The target is bacterial ribosome-binding factor A.

Target sequence: MANTLRVEKITAEILRALSEILRTEVHDLRVAEHFGSITRVDLTRDLRHATVYISVFGDQESQKAFMDGLASARGFIRSELGRRVRLRHIPDLHFKLDLSLEKGAQVISLIENLRSQGQL

Starting minibinder: QDELEIELAIRMYKIMQRAKKAYREEAKGKVDKKAFAKALKKLKKELRNLRNDIQKLADEKRRESFTFFFKFLMNPLANQ

Structure prediction before any mutation:
């Protein structure tokens, strides 16, 4: 089991690497055509599992599409992580939707209304 | 709903679309890292300039909603 400071350092390295991978290497249109980002990474103390929380702009269909694209690319993303971060064991990745953006639902709904009216 | 709220939503959405375009261009390898960083710095500054306007919204629920959307946009821009 790694100590807390080591876990935090590795977690930060993973977050940065995954953010770049999602931005530059994942070409699945379900991911590439949507705006999403990593909000948090929780790494287990044995360094074997990383939960990656994702926030995605859009309705539930857009969120599902993005998450499905990530799930489809999970193995590729994990392989890319191993090439960018020097780890003895590359953790398994578990993508979960971060629902905190739902607190922004009023502004998202306003934007969608403006778009439907041709004002965006 | 007032004019400020609509103006903020339009400006924030446009910042998001410009960020998305910048990410796509960097992913294609068509933009060097210095130019990409400069583009994101500009977007980050534009987004920050909206913070005071968000606080001017009279309705607490609207301020909260816009504040969360602000954080959603700022997070990826700040992590570059």
């Amino acid at each position: 089991m790694a100590n807390t400071l080591r876990v935090e350092k590795i977690t930060a390295e993973i977050l940065r690497a995954l953010s770049e991978i999602l931005r530059t290497e994942v070409h699945d249109l379900r991911v590439a055509e949507h705006f999403g980002s990593i909000t948090r990474v929780d790494l287990t103390r044995d360094l074997r599992h990383a939960t990656v929380y994702i926030s995605v702009f859009g309705d539930q269909e857009s969120q599902k599409a993005f998450m499905d694209g990530l799930a489809s690319a999970r193995g590729f993303i994990r392989s890319e992580l191993g090439r960018r971060v020097r780890l003895r064991h590359i953790p398994d990745l578990h993508f979960k939707l971060d629902l905190s953006l739902e607190k922004g639902a009023q502004v998202i709904s306003l934007i969608e209304n403006l778009r439907s009216q041709g004002q965006l | 709903q007032d004019e400020l709220e609509i103006e903020l939503a339009i400006r924030m959405y446009k910042i998001m679309q410009r960020a998305k375009k910048a990410y796509r261009e960097e992913a294609k390898g068509k933009v060097d890292k210095k130019a990409f960083a400069k583009a994101l710095k500009k977007l980050k500054k534009e987004l920050r300039n909206l913070r005071n306007d968000i606080q001017k919204l009279a309705d607490e629920k609207r301020r909260e909603s816009f504040t969360f959307f602000f954080k959603f946009l700022m997070n990826p821009l700040a992590n570059q």

All structures and outcomes here are a structural model's predictions, plausible but untested by experiment.

## Design 1

With the starting binder as the baseline, what does R62A/P76A do?

It is predicted to bind more tightly and becomes the new baseline. In the binder's third helix, A62 gives up arginine's hydrogen bond to target Q106, while A76 keeps proline's contact with target F35 but leaves S37. Binder N75 and N79 gain hydrogen bonds to target S37 and the I38 backbone, respectively. Removing the rigid proline may let this end settle against the target, though neither replacement is tested alone.

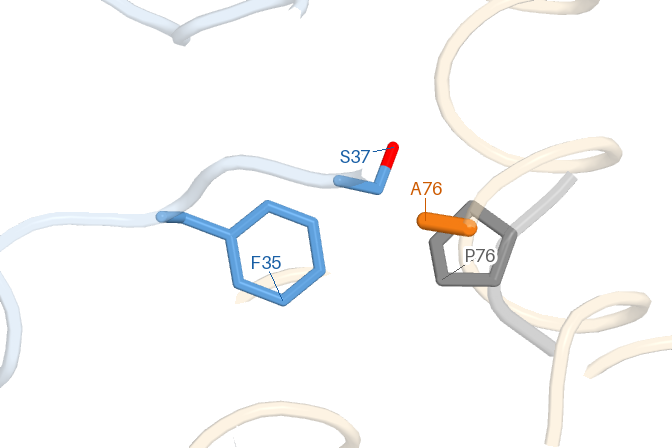
P76A is shown beside target F35 and S37, with the old side chain gray, the new one orange and the target's residues blue. Each close-up shows one of several predicted models, with close polar atoms joined by dashes; some don't hold up in repeat predictions, and the text doesn't count them.

## Design 2

How does F36L/A62I compare with the baseline?

Predicted binding is about the same, so neither replacement is kept. In the binder's second helix, the smaller L36 only grazes target R23, where phenylalanine rests against it. Meanwhile, binder I62 meets target Q106 more fully than alanine does. The changes may cancel, or both may matter little.

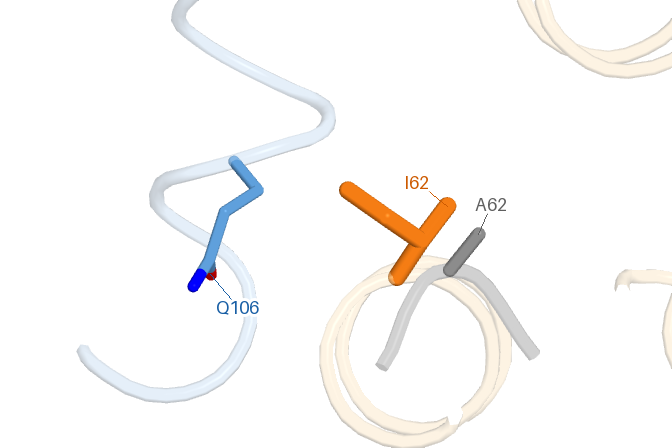
A62I is shown with target Q106.

## Design 3

What happens with A9P/F72I?

This design is predicted to bind far more weakly and is discarded. In the baseline, binder A9 lies against target L110, and binder F72 nestles among target F35, S55, V56, F57 and L101. The variant cannot be placed reliably, so its contacts are unknown. Proline probably disrupts the first helix, and isoleucine may fit poorly in the aromatic ring's place; either could be responsible.

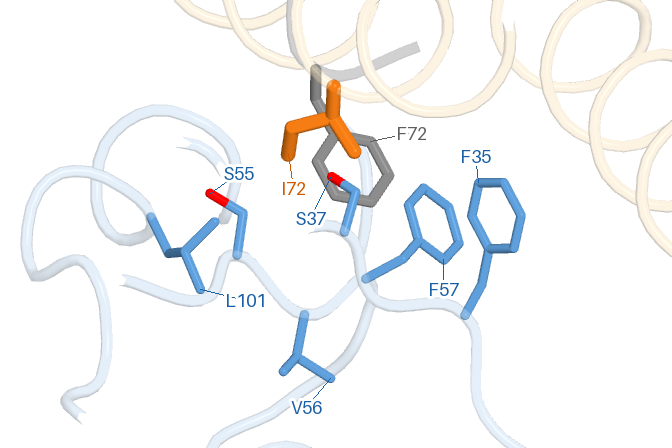
F72I is shown among target F35, S55, V56, F57 and L101.

## Design 4

Which way does Y23N/F68V shift binding?

The pair is predicted to bind more tightly and joins the baseline. On the binder's first helix, N23 keeps tyrosine's contact with target R23 but loses F35. On the third, V68 touches target L101 and G104 as well as K103, phenylalanine's partner. A compact side chain may sit more snugly against this target helix, although its share of the gain is unknown.

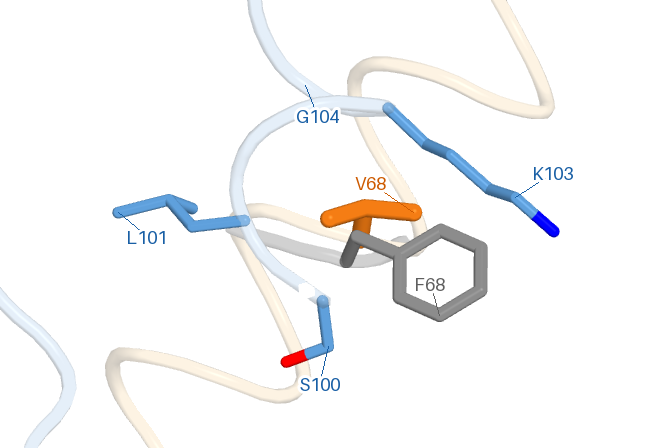
F68V is shown beside target L101, K103 and G104.

## Design 5

What follows from A27R/K61E?

Modelled binding is essentially unchanged, and the baseline stands. Binder A27 touches target R23 and T24; arginine keeps the T24 contact and hydrogen-bonds to the R23 backbone. Binder position 61 merely brushes target Q106 with either charge. Elsewhere, binder N23 gains a hydrogen bond to target R23, and binder N79 leaves target L15. Extra hydrogen bonds need not bring a net gain.

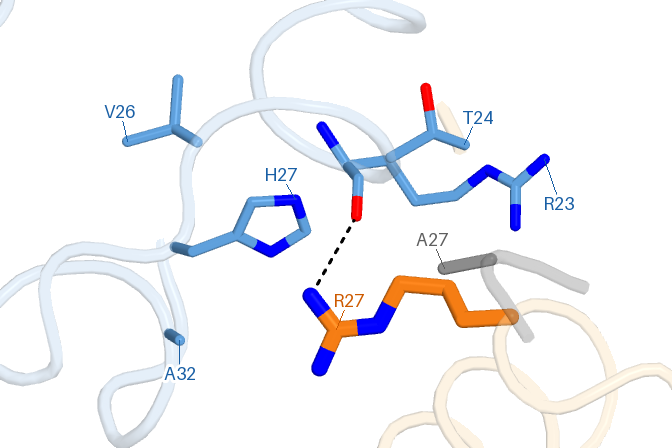
A27R is shown with target R23, T24, H27 and A32.

## Design 6

How does the binder respond to E26Q/K33R?

It is predicted to bind about as tightly as before, and the replacements are dropped. Binder Q26 rests against target T24 in place of glutamate's salt bridge to target R23. Binder K33 only skims target E20, and arginine there finds no lasting partner. The salt bridge seems dispensable, perhaps because water competes for its charges or because new contacts, such as binder L40 with target R23, compensate.

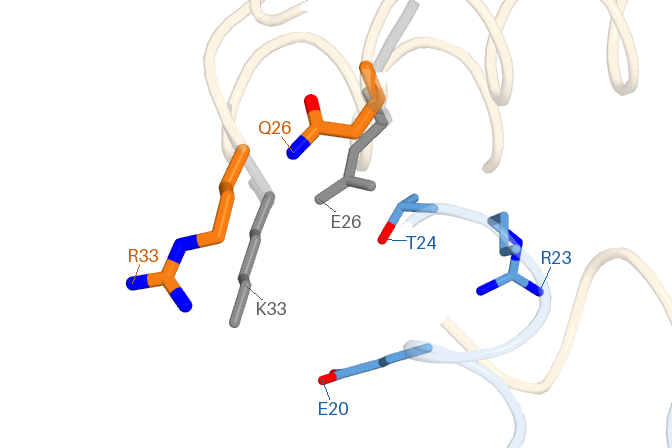
E26Q/K33R is shown near target E20, R23 and T24.

## Design 7

What is the effect of K33L/F66P/F69V?

The result is predicted to bind far more weakly, so the baseline stays. No trustworthy bound arrangement emerges. In the baseline, binder K33 hardly reaches target E20, but binder F66 covers target V107, and binder F69 meets target F57, V107 and I111. Proline lacks the backbone hydrogen a helix needs, so distortion of the third helix is a plausible cause, alongside the loss of both rings.

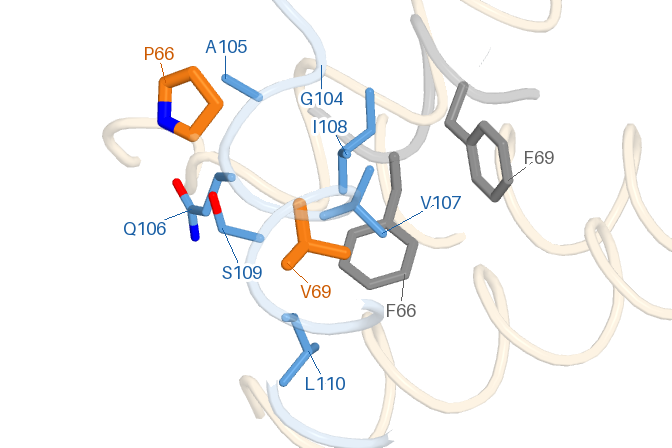
F66P/F69V is laid onto the earlier design's pose, beside target residues G104 through L110.

## Design 8

Where does F36D/N75T leave binding?

The model has it binding more weakly, and it is set aside. Binder D36 loses phenylalanine's contact with target R23 and forms no steady salt bridge despite its opposite charge. Binder T75 still touches target T39 but lacks asparagine's hydrogen bond to the target's I38 backbone, possibly because threonine is too short. Either loss could contribute.

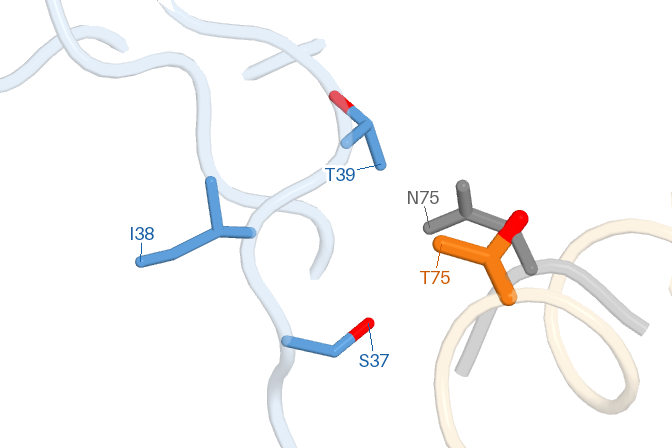
N75T is shown with target S37, I38 and T39.

## Design 9

How does Y13W/F69V/F72H fare?

It is predicted to bind more weakly and is not kept. On the binder's first helix, W13 loses tyrosine's contact with target F57 and hydrogen bond to target R115. Binder V69 trades target I111 for G104. Binder H72 gains a hydrogen bond to target S100 but leaves F35, S55 and V56. Poorer coverage of this largely hydrophobic surface is a likely explanation, though no single replacement can be blamed.

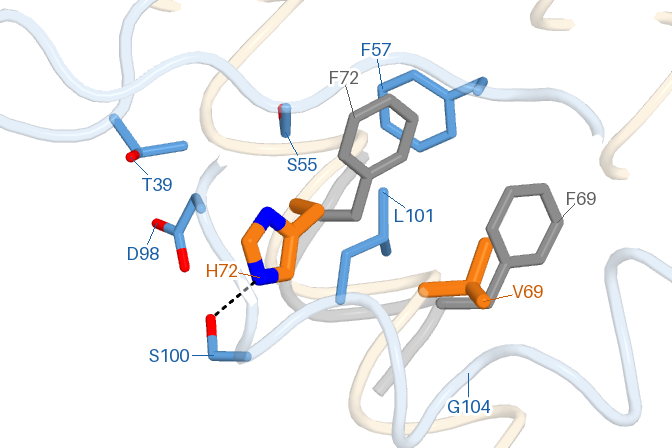
F69V/F72H is shown among target S55, F57, S100, L101 and G104.

## Design 10

What should be expected of E26W/F69M?

This pair is predicted to bind far more weakly, leaving the baseline in place. Binder W26 exchanges the salt bridge to target R23 for contacts with target T24 and H27. Binder M69 keeps target F57 and V107 but moves from I111 to G104 and I108. Flexible methionine may replace a ring poorly, or bulky tryptophan may displace the first helix. The contacts alone do not explain so large a drop.

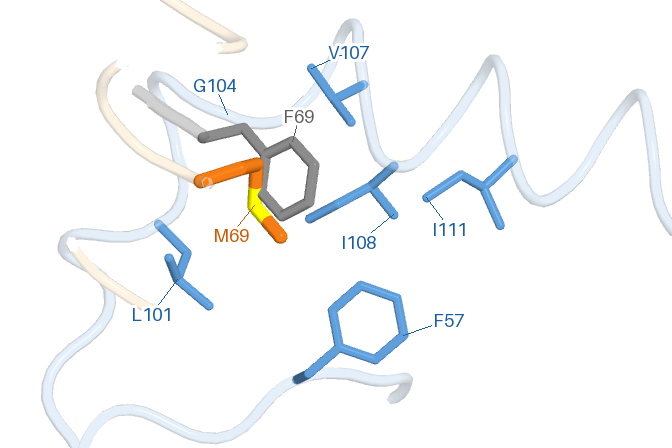
F69M is shown with target F57, G104, V107, I108 and I111.

## Design 11

What does M16F/F69H do to binding?

In the model it binds far more weakly, and both replacements are dropped. Binder F16 touches target F35 and F57, just as methionine does. Binder H69 loses target I111 while gaining L101, G104 and I108. Burying a polar ring among such nonpolar neighbours is probably costly, although crowding by the stiffer F16 cannot be excluded.

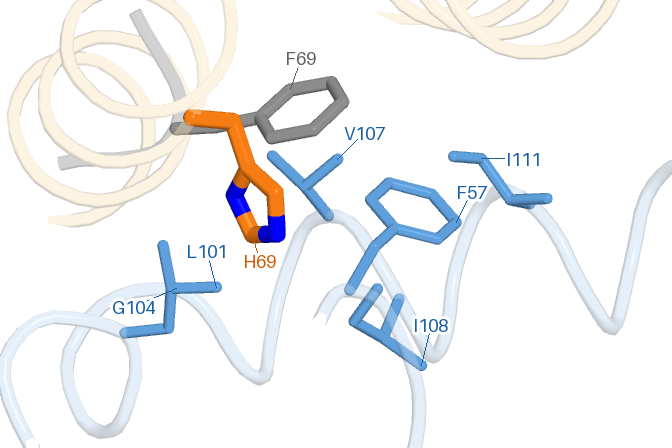
F69H is shown among target F57, L101, V107, I108 and I111.

## Design 12

How does E26D/F69L compare?

There is no appreciable change in predicted binding, and the baseline is retained. Binder D26 preserves the salt bridge to target R23. Binder L69 stays against target F57 and V107 without reaching I111, and binder Y13 loses target F57. Those missing contacts therefore seem insufficient to explain the earlier drops. Leucine may supply enough nonpolar bulk, in a suitable shape, to stand in for phenylalanine.

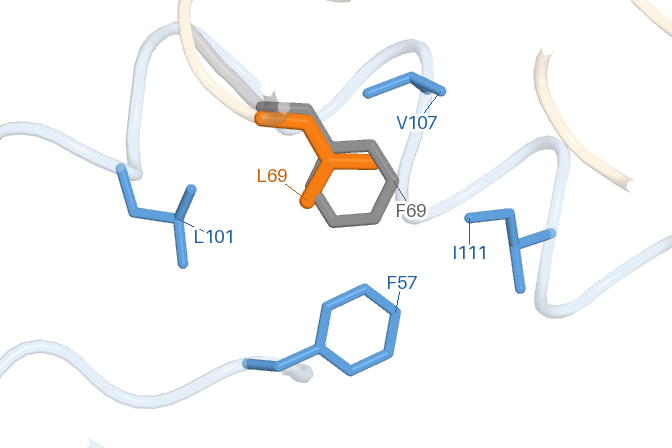
F69L is shown beside target F57, L101, V107 and I111.

## Design 13

What comes of A27R/F36H/N79L?

The design is predicted to bind more tightly and becomes the baseline. Unlike alanine, binder R27 hydrogen-bonds to the target's R23 backbone and reaches target H27 and A32. Binder H36 shifts from target R23 to T24, and binder E26 swaps its salt bridge for a hydrogen bond to target T24. In the binder's tail, L79 gives up asparagine's contacts with target L15, S19 and I38, and only grazes R23. Since A27R brings no gain alongside K61E, the benefit may depend on its new companions or come from them.

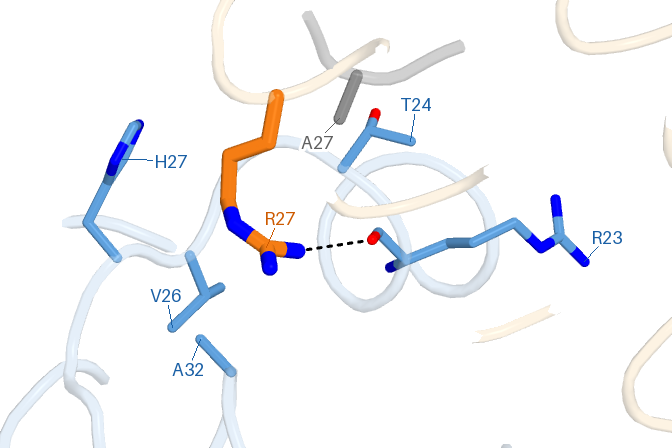
A27R is shown beside target R23, T24, V26, H27 and A32.

## Design 14

How does this baseline respond to I6M/Y13W/F72N?

The variant is predicted to bind far more weakly and is discarded. Near the start of the binder's first helix, M6 contacts target L110 instead of L114. Binder W13 again loses target F57 and the hydrogen bond to R115. Binder N72, like histidine before it, bonds to target S100 but abandons F35, S55 and V56. That polar bond probably cannot repay the lost hydrophobic burial, though the replacements' effects are not separated.

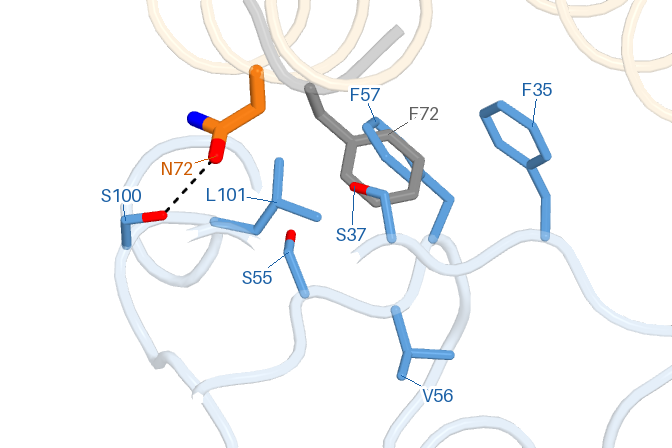
F72N is shown among target F35, S55, V56, F57 and S100.

## Design 15

What is the outcome of A9K/Y13M/R27L?

It is computed to bind far more weakly, so the baseline holds. Binder K9 still meets target L110, but brings a charge beside that nonpolar residue. Binder M13 keeps target F57, I111 and L120 while losing R115. Binder L27 cannot make arginine's hydrogen bond to the target's R23 backbone and lies against target E25 and H27. Lost hydrogen bonds and an awkwardly placed lysine may all contribute.

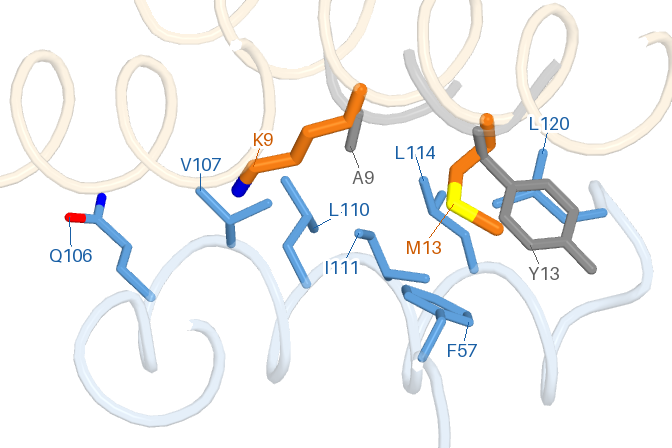
A9K/Y13M is shown with target F57, L110, I111, L114 and L120.

## Design 16

What does E26H/F72L change?

This design is predicted to bind more weakly and is not adopted. Binder H26 touches target T24 without glutamate's hydrogen bond. Binder L72 retains target F35, S55 and F57 and adds a backbone hydrogen bond to S37, but loses V56 and L101. Hydrophobicity alone may not replace phenylalanine's broad ring here, although E26H could share the cost.

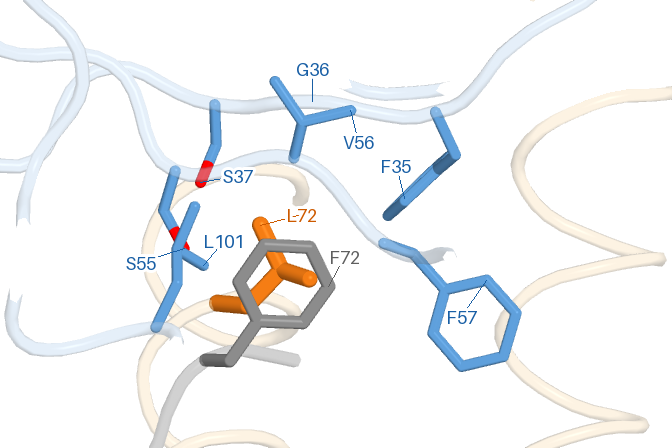
F72L is shown among target F35, S37, S55, V56, F57 and L101.

## What the target asks of a binder

The best overall is design 13, which carries Y23N/A27R/F36H/R62A/F68V/P76A/N79L. It is predicted to bind far more tightly than the starting binder, with a confidently modelled interface.

Final sequence: QDELEIELAIRMYKIMQRAKKANREERKGKVDKKAHAKALKKLKKELRNLRNDIQKLADEKARESFTVFFKFLMNALALQ

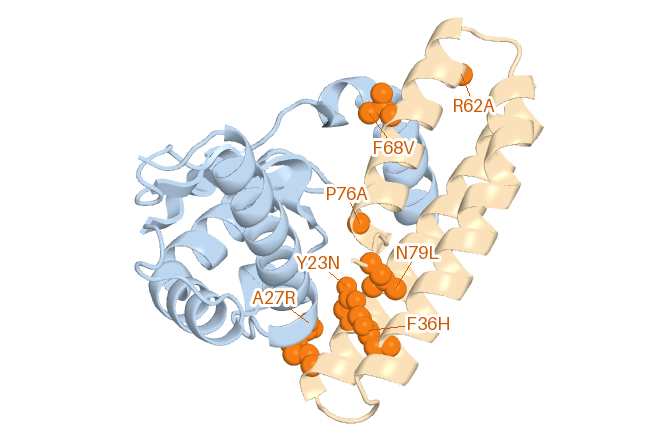
The final complex is shown with the target pale blue, the binder pale orange and the side chains that differ from the start as orange spheres.

Because the replacements come in groups, preferences at single positions are inferences. The predictions favor a hydrophobic core over target F35, F57, L101, V107 and I111. Binder position 72 appears to need phenylalanine, since every design replacing it is predicted to bind more weakly, while position 69 accepts phenylalanine or leucine. Binder Y13 combines nonpolar contact with a hydrogen bond to target R115, and binder I6, A9, M16 and F66 extend the hydrophobic face.

Around that core, the predictions favor compact residues at binder positions 68 and 76, asparagine at 75 to reach the target's I38 backbone, and arginine at 27 in combination with H36 and L79. The salt bridge from binder position 26 appears optional. They argue against introducing proline within the contacting helices, putting polar side chains at binder positions 69 and 72, and giving up the tyrosine at 13.